# Reading a minibinder's interface with TusC

The starting design is a 63-residue helical minibinder against the sulfurtransferase complex subunit TusC from Pontibacterium.

Target sequence: MPDKKKVLIINRRAPYGRSNARDSLDVALTCGVFEMPISILFADDGVFQLIGNHQAGDIGQKNLSANLAALPMYDIDQLFVCTESLNTHGLTFDSLEHSATQLDQTAIQQLIQDHDVVLTF

Starting binder: SREEGLRALEEALRHPKGYYKKNREKIVEVARSMSEDEFVKELRKLGISPSRAAAIYELLLAQ

A model of the two together, with the target as the first chain:
Amino acid sequence: MPDKKKVLIINRRAPYGRSNARDSLDVALTCGVFEMPISILFADDGVFQLIGNHQAGDIGQKNLSANLAALPMYDIDQLFVCTESLNTHGLTFDSLEHSATQLDQTAIQQLIQDHDVVLTF
Amino acid sequence: SREEGLRALEEALRHPKGYYKKNREKIVEVARSMSEDEFVKELRKLGISPSRAAAIYELLLAQ
């Protein structure tokens, strides 16, 4: 079978005050249009995208959380989070509101090597 | 033509019901005919942010 090119999106920015998270989400959905398998890694400040908005004062943040929760409906269910980034920010894996697999640095290196296109936001 | 390829890309991005699949070569060819800077400028005319346009360019070149 011909191999489809695999895409890795690395989200490194928090969802606050920037369009990076929204742009990344739009690109993830575009991968579906182009029929490209996709994985998403949350690292650095990007881990804050996986924290629920228990303080619901920002409508834009509510829309991001809802859109992330809908990703499995588009067959985008390979979500990963950097363990070191969680530790650096004092966050626990159990505090995440979205399903993701924790990766250490060695596993992240392997994840990057396993993909044909790597996009950072 | 370049104009036709860009129009097809715009349509594919708005209507994912297999339009890309039917027009893939035209869309990929137009991206390959342009530099990244040219491609980003054209997609910005469609209201697409520079970072999103650059990502779309890389995805199309990977086809």
């Amino acid at each position: 079978m011909p191999d489809k090119k695999k895409v890795l999106i690395i989200n490194r920015r928090a969802p606050y005050g920037r369009s990076n998270a929204r742009d990344s989400l739009d690109v993830a959905l575009t991968c579906g249009v182009f029929e490209m398998p996709i994985s998403i890694l949350f690292a650095d400040d990007g881990v804050f995208q996986l924290i629920g908005n228990h303080q619901a004062g920002d409508i834009g943040q509510k829309n991001l959380s809802a859109n992330l929760a809908a990703l499995p409906m588009y067959d985008i269910d390979q979500l990963f989070v950097c363990t070191e980034s969680l530790n650096t920010h004092g966050l626990t894996f159990d505090s995440l509101e979205h399903s993701a697999t924790q990766l250490d640095q060695t596993a992240i290196q392997q994840l990057i090597q396993d993909h044909d296109v790597v996009l950072t936001f | 033509s370049r104009e036709e390829g860009l129009r097809a890309l715009e349509e594919a991005l708005r209507h994912p019901k297999g339009y890309y699949k039917k027009n893939r070569e035209k869309i990929v060819e137009v991206a390959r005919s342009m530099s990244e800077d040219e491609f980003v400028k054209e997609l910005r005319k469609l209201g697409i942010s520079p970072s999103r346009a650059a990502a779309i360019y890389e995805l199309l070149l990977a086809q």

All structures and outcomes here come from computational prediction, and none is measured.

Binder helix 4 lies along a helical stretch of the target running from D23 to F34. At the polar end, binder S49 and S51 hydrogen-bond to target D23, and binder R52 pairs with target D26. At the nonpolar end, binder L59 nestles among target V7, C31, F34, M36 and L119, while Y20 from binder helix 2 covers target V33 and F34. Each candidate is built from, and compared with, the best design so far, called the reference.

## The helical face of the target

The first candidate is A12S/K21Y/I56L. Binder A12 grazes target V33, K21 grazes target E35, and I56 rests against target F34. It ranks far worse, and the starting design remains the reference. No reliable pose emerges, so we cannot tell which mutation does the damage.

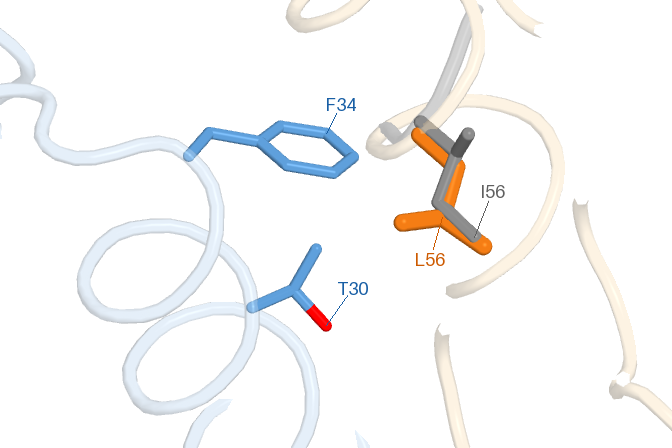
I56L beside target T30 and F34, with the old side chain gray, the new one orange and target residues blue, as in all the close-ups. The close-ups each come from a single predicted structure, whose polar contacts are dashed; the text goes by what most predictions agree on, which may be fewer bonds.

Y20W/A55V/L59F enlarges the binder residues that cover target V33 and F34, touch target V27 and fill the nonpolar pocket, respectively. The candidate comes out behind in the prediction. The binder shifts: W20 keeps only target F34, V55 moves to target M36, and F59 reaches just F34 and M36. New contacts form elsewhere, including a salt bridge from binder K17 to target D75, but the bonds to target D23 and D26 break. The added bulk probably does not fit the original seating.

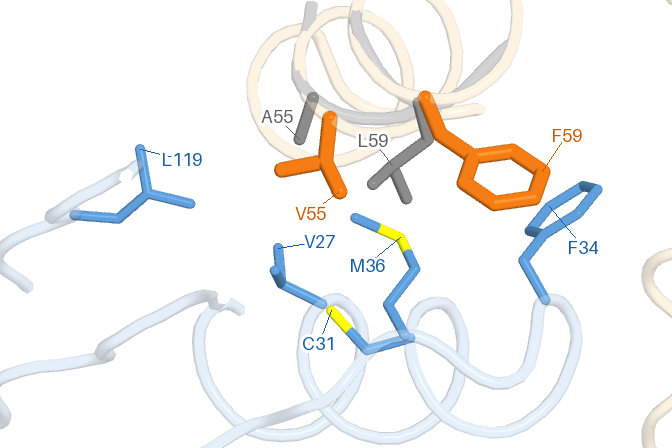
L59F and A55V with target V27, C31, F34, M36 and L119, the old binder laid onto the new pose.

R52Y replaces the binder arginine that lies across target D26 and V27 and forms a salt bridge with D26. It is predicted to boost binding and becomes the reference. Y52 still lies on both residues and now hydrogen-bonds to target T30. A rigid ring with a hydroxyl seems to suit this partly nonpolar surface better than a flexible, charged chain does.

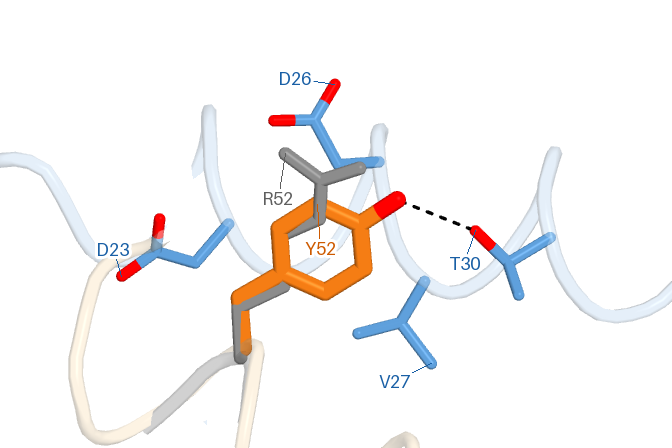
R52Y among target D23, D26, V27 and T30.

H15N/Y20F/K21R alters the binder loop residue that brushes target V33, the tyrosine over target V33 and F34, and the lysine that just reaches target E35. This candidate ranks better, and all three mutations join Y52 in the reference. N15 settles against V33, F20 retains both nonpolar partners, and R21 forms a salt bridge with E35. Binder Q63 also gains a hydrogen bond to the backbone of F34. Closer packing and the new charge pair may both help, but the credit cannot be divided.

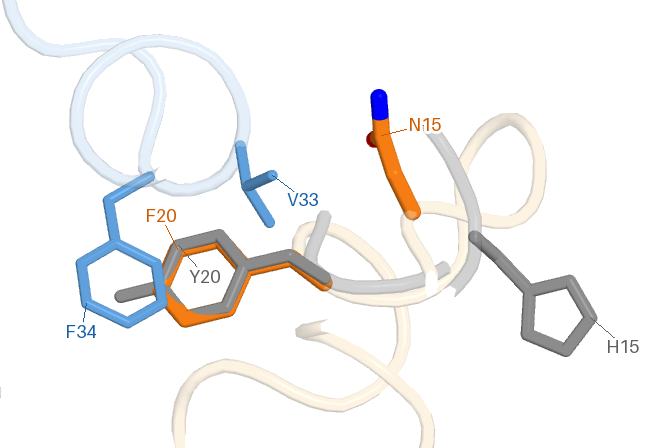
Y20F and H15N next to target V33 and F34.

In E11K/S51A/Y52R, binder E11 has no lasting target contact, S51 bonds to target D23, and Y52 bonds to target T30. The candidate is predicted to bind much worse. K11 stays out of contact, and A51, lacking a hydroxyl, only skims target D23 and F121. R52 recovers the salt bridge to target D26 but gives up T30, and binder Q63 loses its backbone bond. This agrees with the earlier preference for tyrosine, though the other mutations may add to the loss.

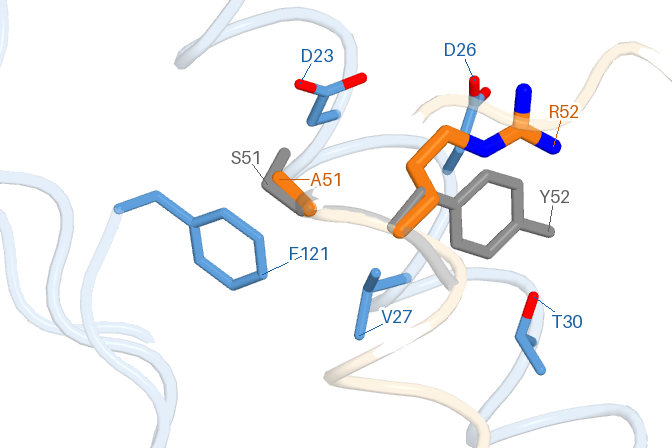
Y52R and S51A with target D23, D26, V27, T30 and F121.

## Around target V33 and F34

L13V/N15D/F20V changes binder L13, which lightly touches target T30 and F34, along with N15 on target V33 and F20 on V33 and F34. It falls far behind in the prediction. V13 and D15 make no lasting contact, although V20 keeps both partners. Binder P16 and K17 move against V33, while binder L9, I56 and Q63 lose their hold on F34. The shorter side chains may leave this patch poorly enclosed.

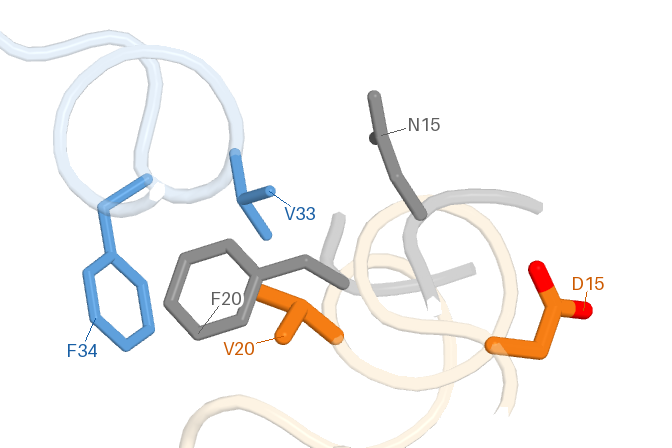
F20V and N15D near target V33 and F34.

L13A/N15Q/L59S revisits binder positions 13 and 15, at target T30, F34 and V33, and replaces the leucine in the nonpolar pocket. It ranks much worse, and no dependable placement is found. A small, polar serine would leave the pocket largely empty, which makes L59S a plausible but unproven cause.

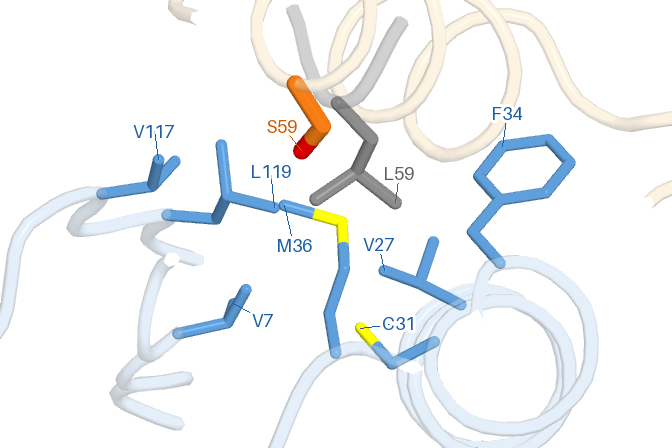
L59S with target V7, V27, C31, F34, M36, V117 and L119, the variant laid onto the earlier design's pose.

F20L changes only the binder ring that covers target V33 and F34. It is predicted to diminish binding sharply. L20 still touches both, but binder L9 and I56 come off F34, N15 comes off V33, and binder R24 approaches the like-charged target K4. The phenyl ring probably organizes its neighbours in a way that leucine, though also hydrophobic, cannot.

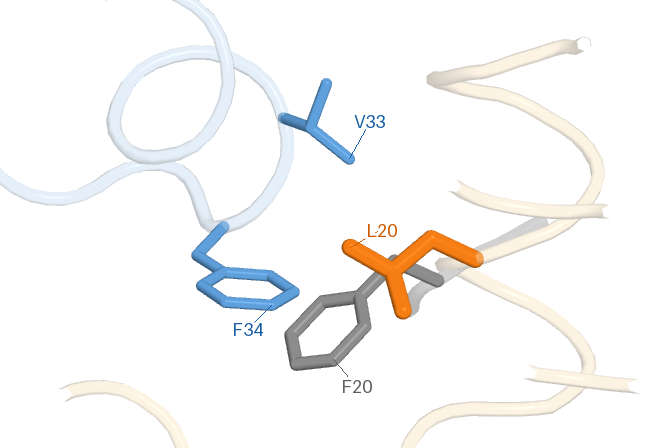
F20L against target V33 and F34.

R24M replaces a helix 2 arginine of the binder that only grazes target M1. The candidate ranks far below the reference. M24 reaches target F34, but binder L9 loses that residue, I56 slides from it to target T30, and N15 leaves target V33. The methionine may intrude on a cluster that is already well packed.

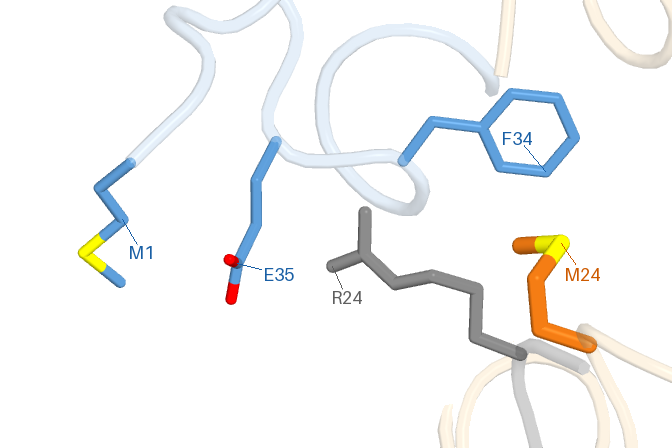
R24M with target M1, F34 and E35.

## Helix 4 and the neighbouring side chains

R24G/S51K/Q63M changes that same binder arginine near target M1, the serine bonded to target D23, and the glutamine bonded to the backbone of target F34. Predicted binding is much worse. G24 makes no lasting contact, K51 turns to target F121 and the backbone of T120, and M63 lies on target F34 and M36. Binder L13 gains target T30 while N15 loses target V33. The new contacts apparently cannot make up for the original hydrogen bonds, and glycine may also loosen helix 2.

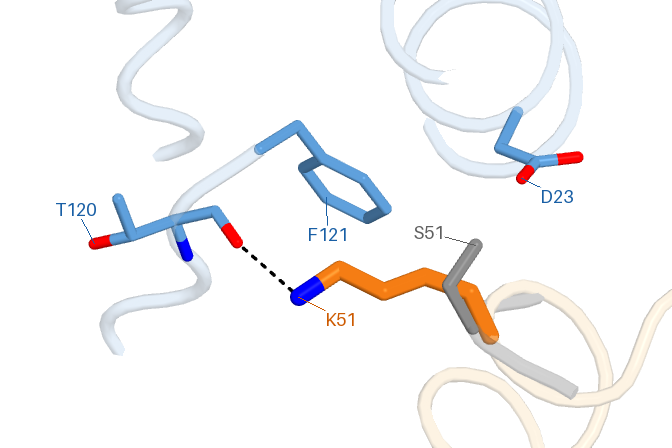
S51K with target D23, T120 and F121.

In A55P/L60F/Q63V, binder A55 sits on target V27, L60 sits on target F34, and Q63 bonds to the F34 backbone. The candidate comes out far behind in the prediction, with no trustworthy pose. Proline tends to break helices and valine cannot make a side-chain hydrogen bond, but neither effect is isolated here.

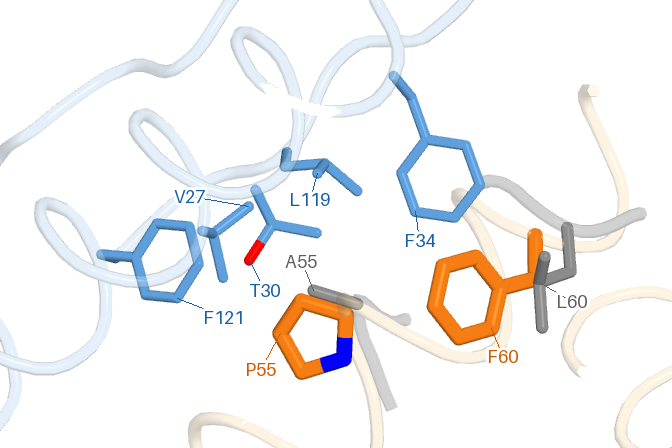
A55P and L60F with target V27, T30, F34, L119 and F121.

L13E/F20K/A62S mutates binder L13, near target T30 and F34, F20, on target V33 and F34, and A62, which skims target K5, M36 and V117. It ranks far worse and yields no convincing complex. Placing two charges beside the nonpolar F34 patch is probably costly, and it may also disturb the binder's own core.

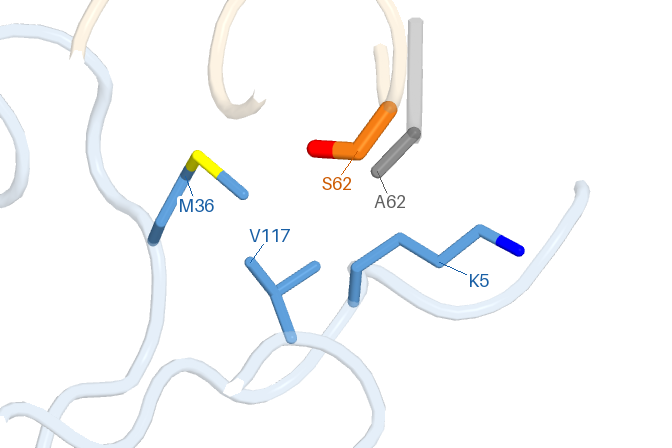
A62S near target K5, M36 and V117.

R21K/S51K/Y52K puts lysine at the binder positions that bond to target E35, D23 and T30, respectively. It is predicted to weaken binding greatly. K21 hardly reaches E35, K51 again turns toward target T120 and F121, and K52 trades T30 for a salt bridge with target D26. Binder Q63 loses its backbone bond too. Even beside acidic residues, the shape and reach of a side chain seem to matter more than positive charge alone.

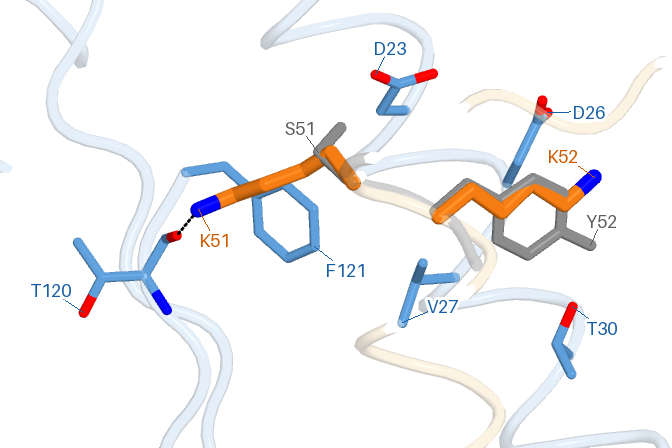
Y52K and S51K with target D23, D26, V27, T30, T120 and F121.

L9H replaces the helix 1 leucine of the binder that leans on target F34. This single mutation ranks much worse and leaves the pose uncertain. A polar imidazole probably fits badly in the hydrophobic cluster, whether it upsets the target contact or the packing of the binder's helices.

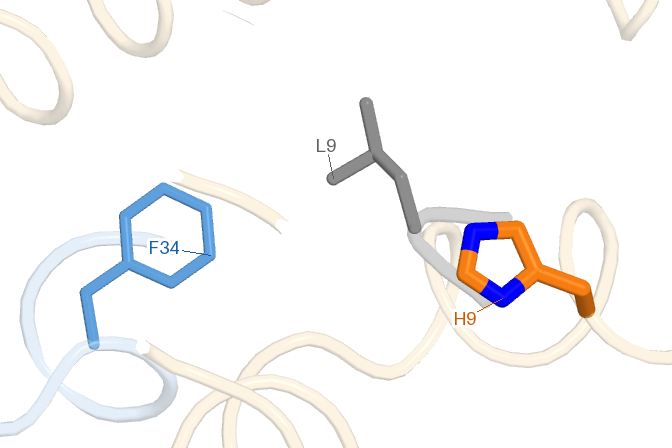
L9H beside target F34, the variant laid onto the earlier design's pose.

## Along the target's strands and V27

E58L/L59K/Q63N alters binder E58, which rests on target L119, the pocket residue L59, and Q63, bonded to the backbone of target F34. The candidate lands far behind in the prediction, and the binder finds no reliable position. Burying a lysine among nonpolar residues is the likeliest problem, although the other two mutations cannot be cleared.

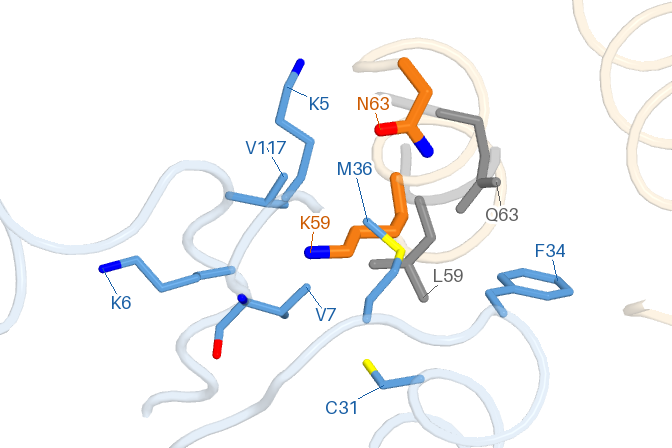
L59K and Q63N with target K5, K6, V7, C31, F34, M36 and V117, the variant laid onto the earlier design's pose.

A55Y puts a large ring where the binder's methyl group meets target V27. It is predicted to bind far worse. Y55 keeps V27 and adds target L119 and F121, and binder L13 and R21 pack against target F34 and E35. However, binder S49 and S51 both lose target D23, and N15 loses target V33. The ring probably acts as a wedge, gaining local contact at the expense of the polar anchor.

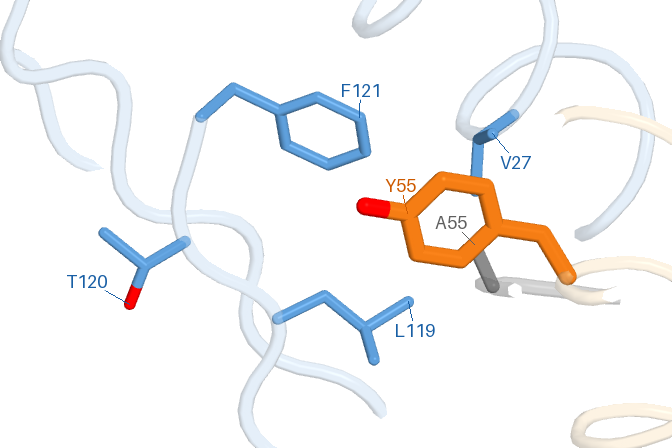
A55Y among target V27, L119, T120 and F121.

Y52N shortens the binder residue that spans target D26 and V27 and bonds to target T30. It ranks far worse, without a credible pose to inspect. Asparagine can form hydrogen bonds, but it probably lacks the reach and packing surface that tyrosine and, less successfully, arginine provide.

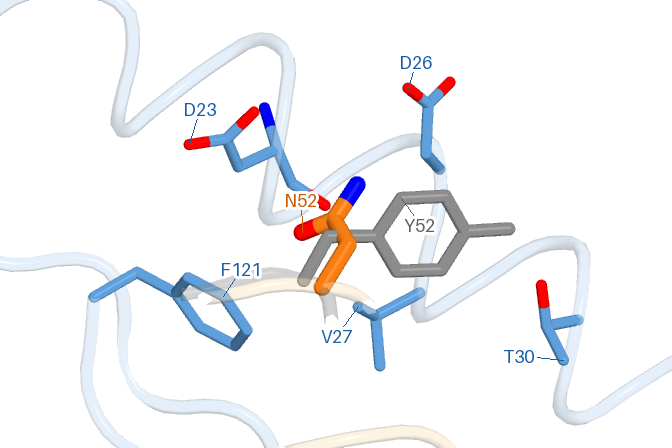
Y52N with target D23, D26, V27, T30 and F121.

## What the target wants

The best design carries H15N/Y20F/K21R/R52Y. It ranks far better than the start, and its interface is predicted with confidence.

Final binder: SREEGLRALEEALRNPKGYFRKNREKIVEVARSMSEDEFVKELRKLGISPSYAAAIYELLLAQ

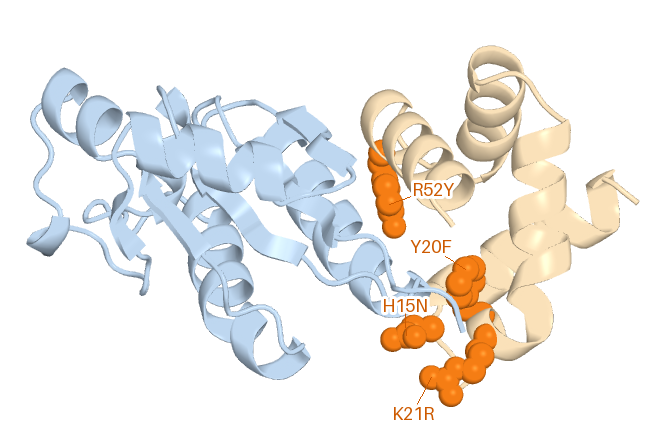
The whole final complex, with the target pale blue, the binder pale orange and the side chains that differ from the start as orange spheres.

The predictions favor a snug hydrophobic cluster around target F34, built from binder L9, F20, I56 and L60, with L59 filling the adjacent pocket. Single mutations support leucine over histidine at binder position 9 and phenylalanine over leucine at 20. The case for L59 rests on its contacts and on candidates with several mutations.

Toward the polar end, they favor tyrosine at binder position 52, covering target D26 and V27 while bonding to T30, and a small residue at 55, which leaves S49 and S51 within reach of target D23. At the rim, the preferred design has N15 on target V33, R21 paired with target E35, and Q63 bonded to the F34 backbone, though none is tested alone.

The predictions argue against polar or charged groups in the hydrophobic cluster and pocket, bulk at binder position 55, methionine in place of binder R24, and trading Y52 for a salt bridge. A new contact is expected to help only when the surrounding interface stays seated.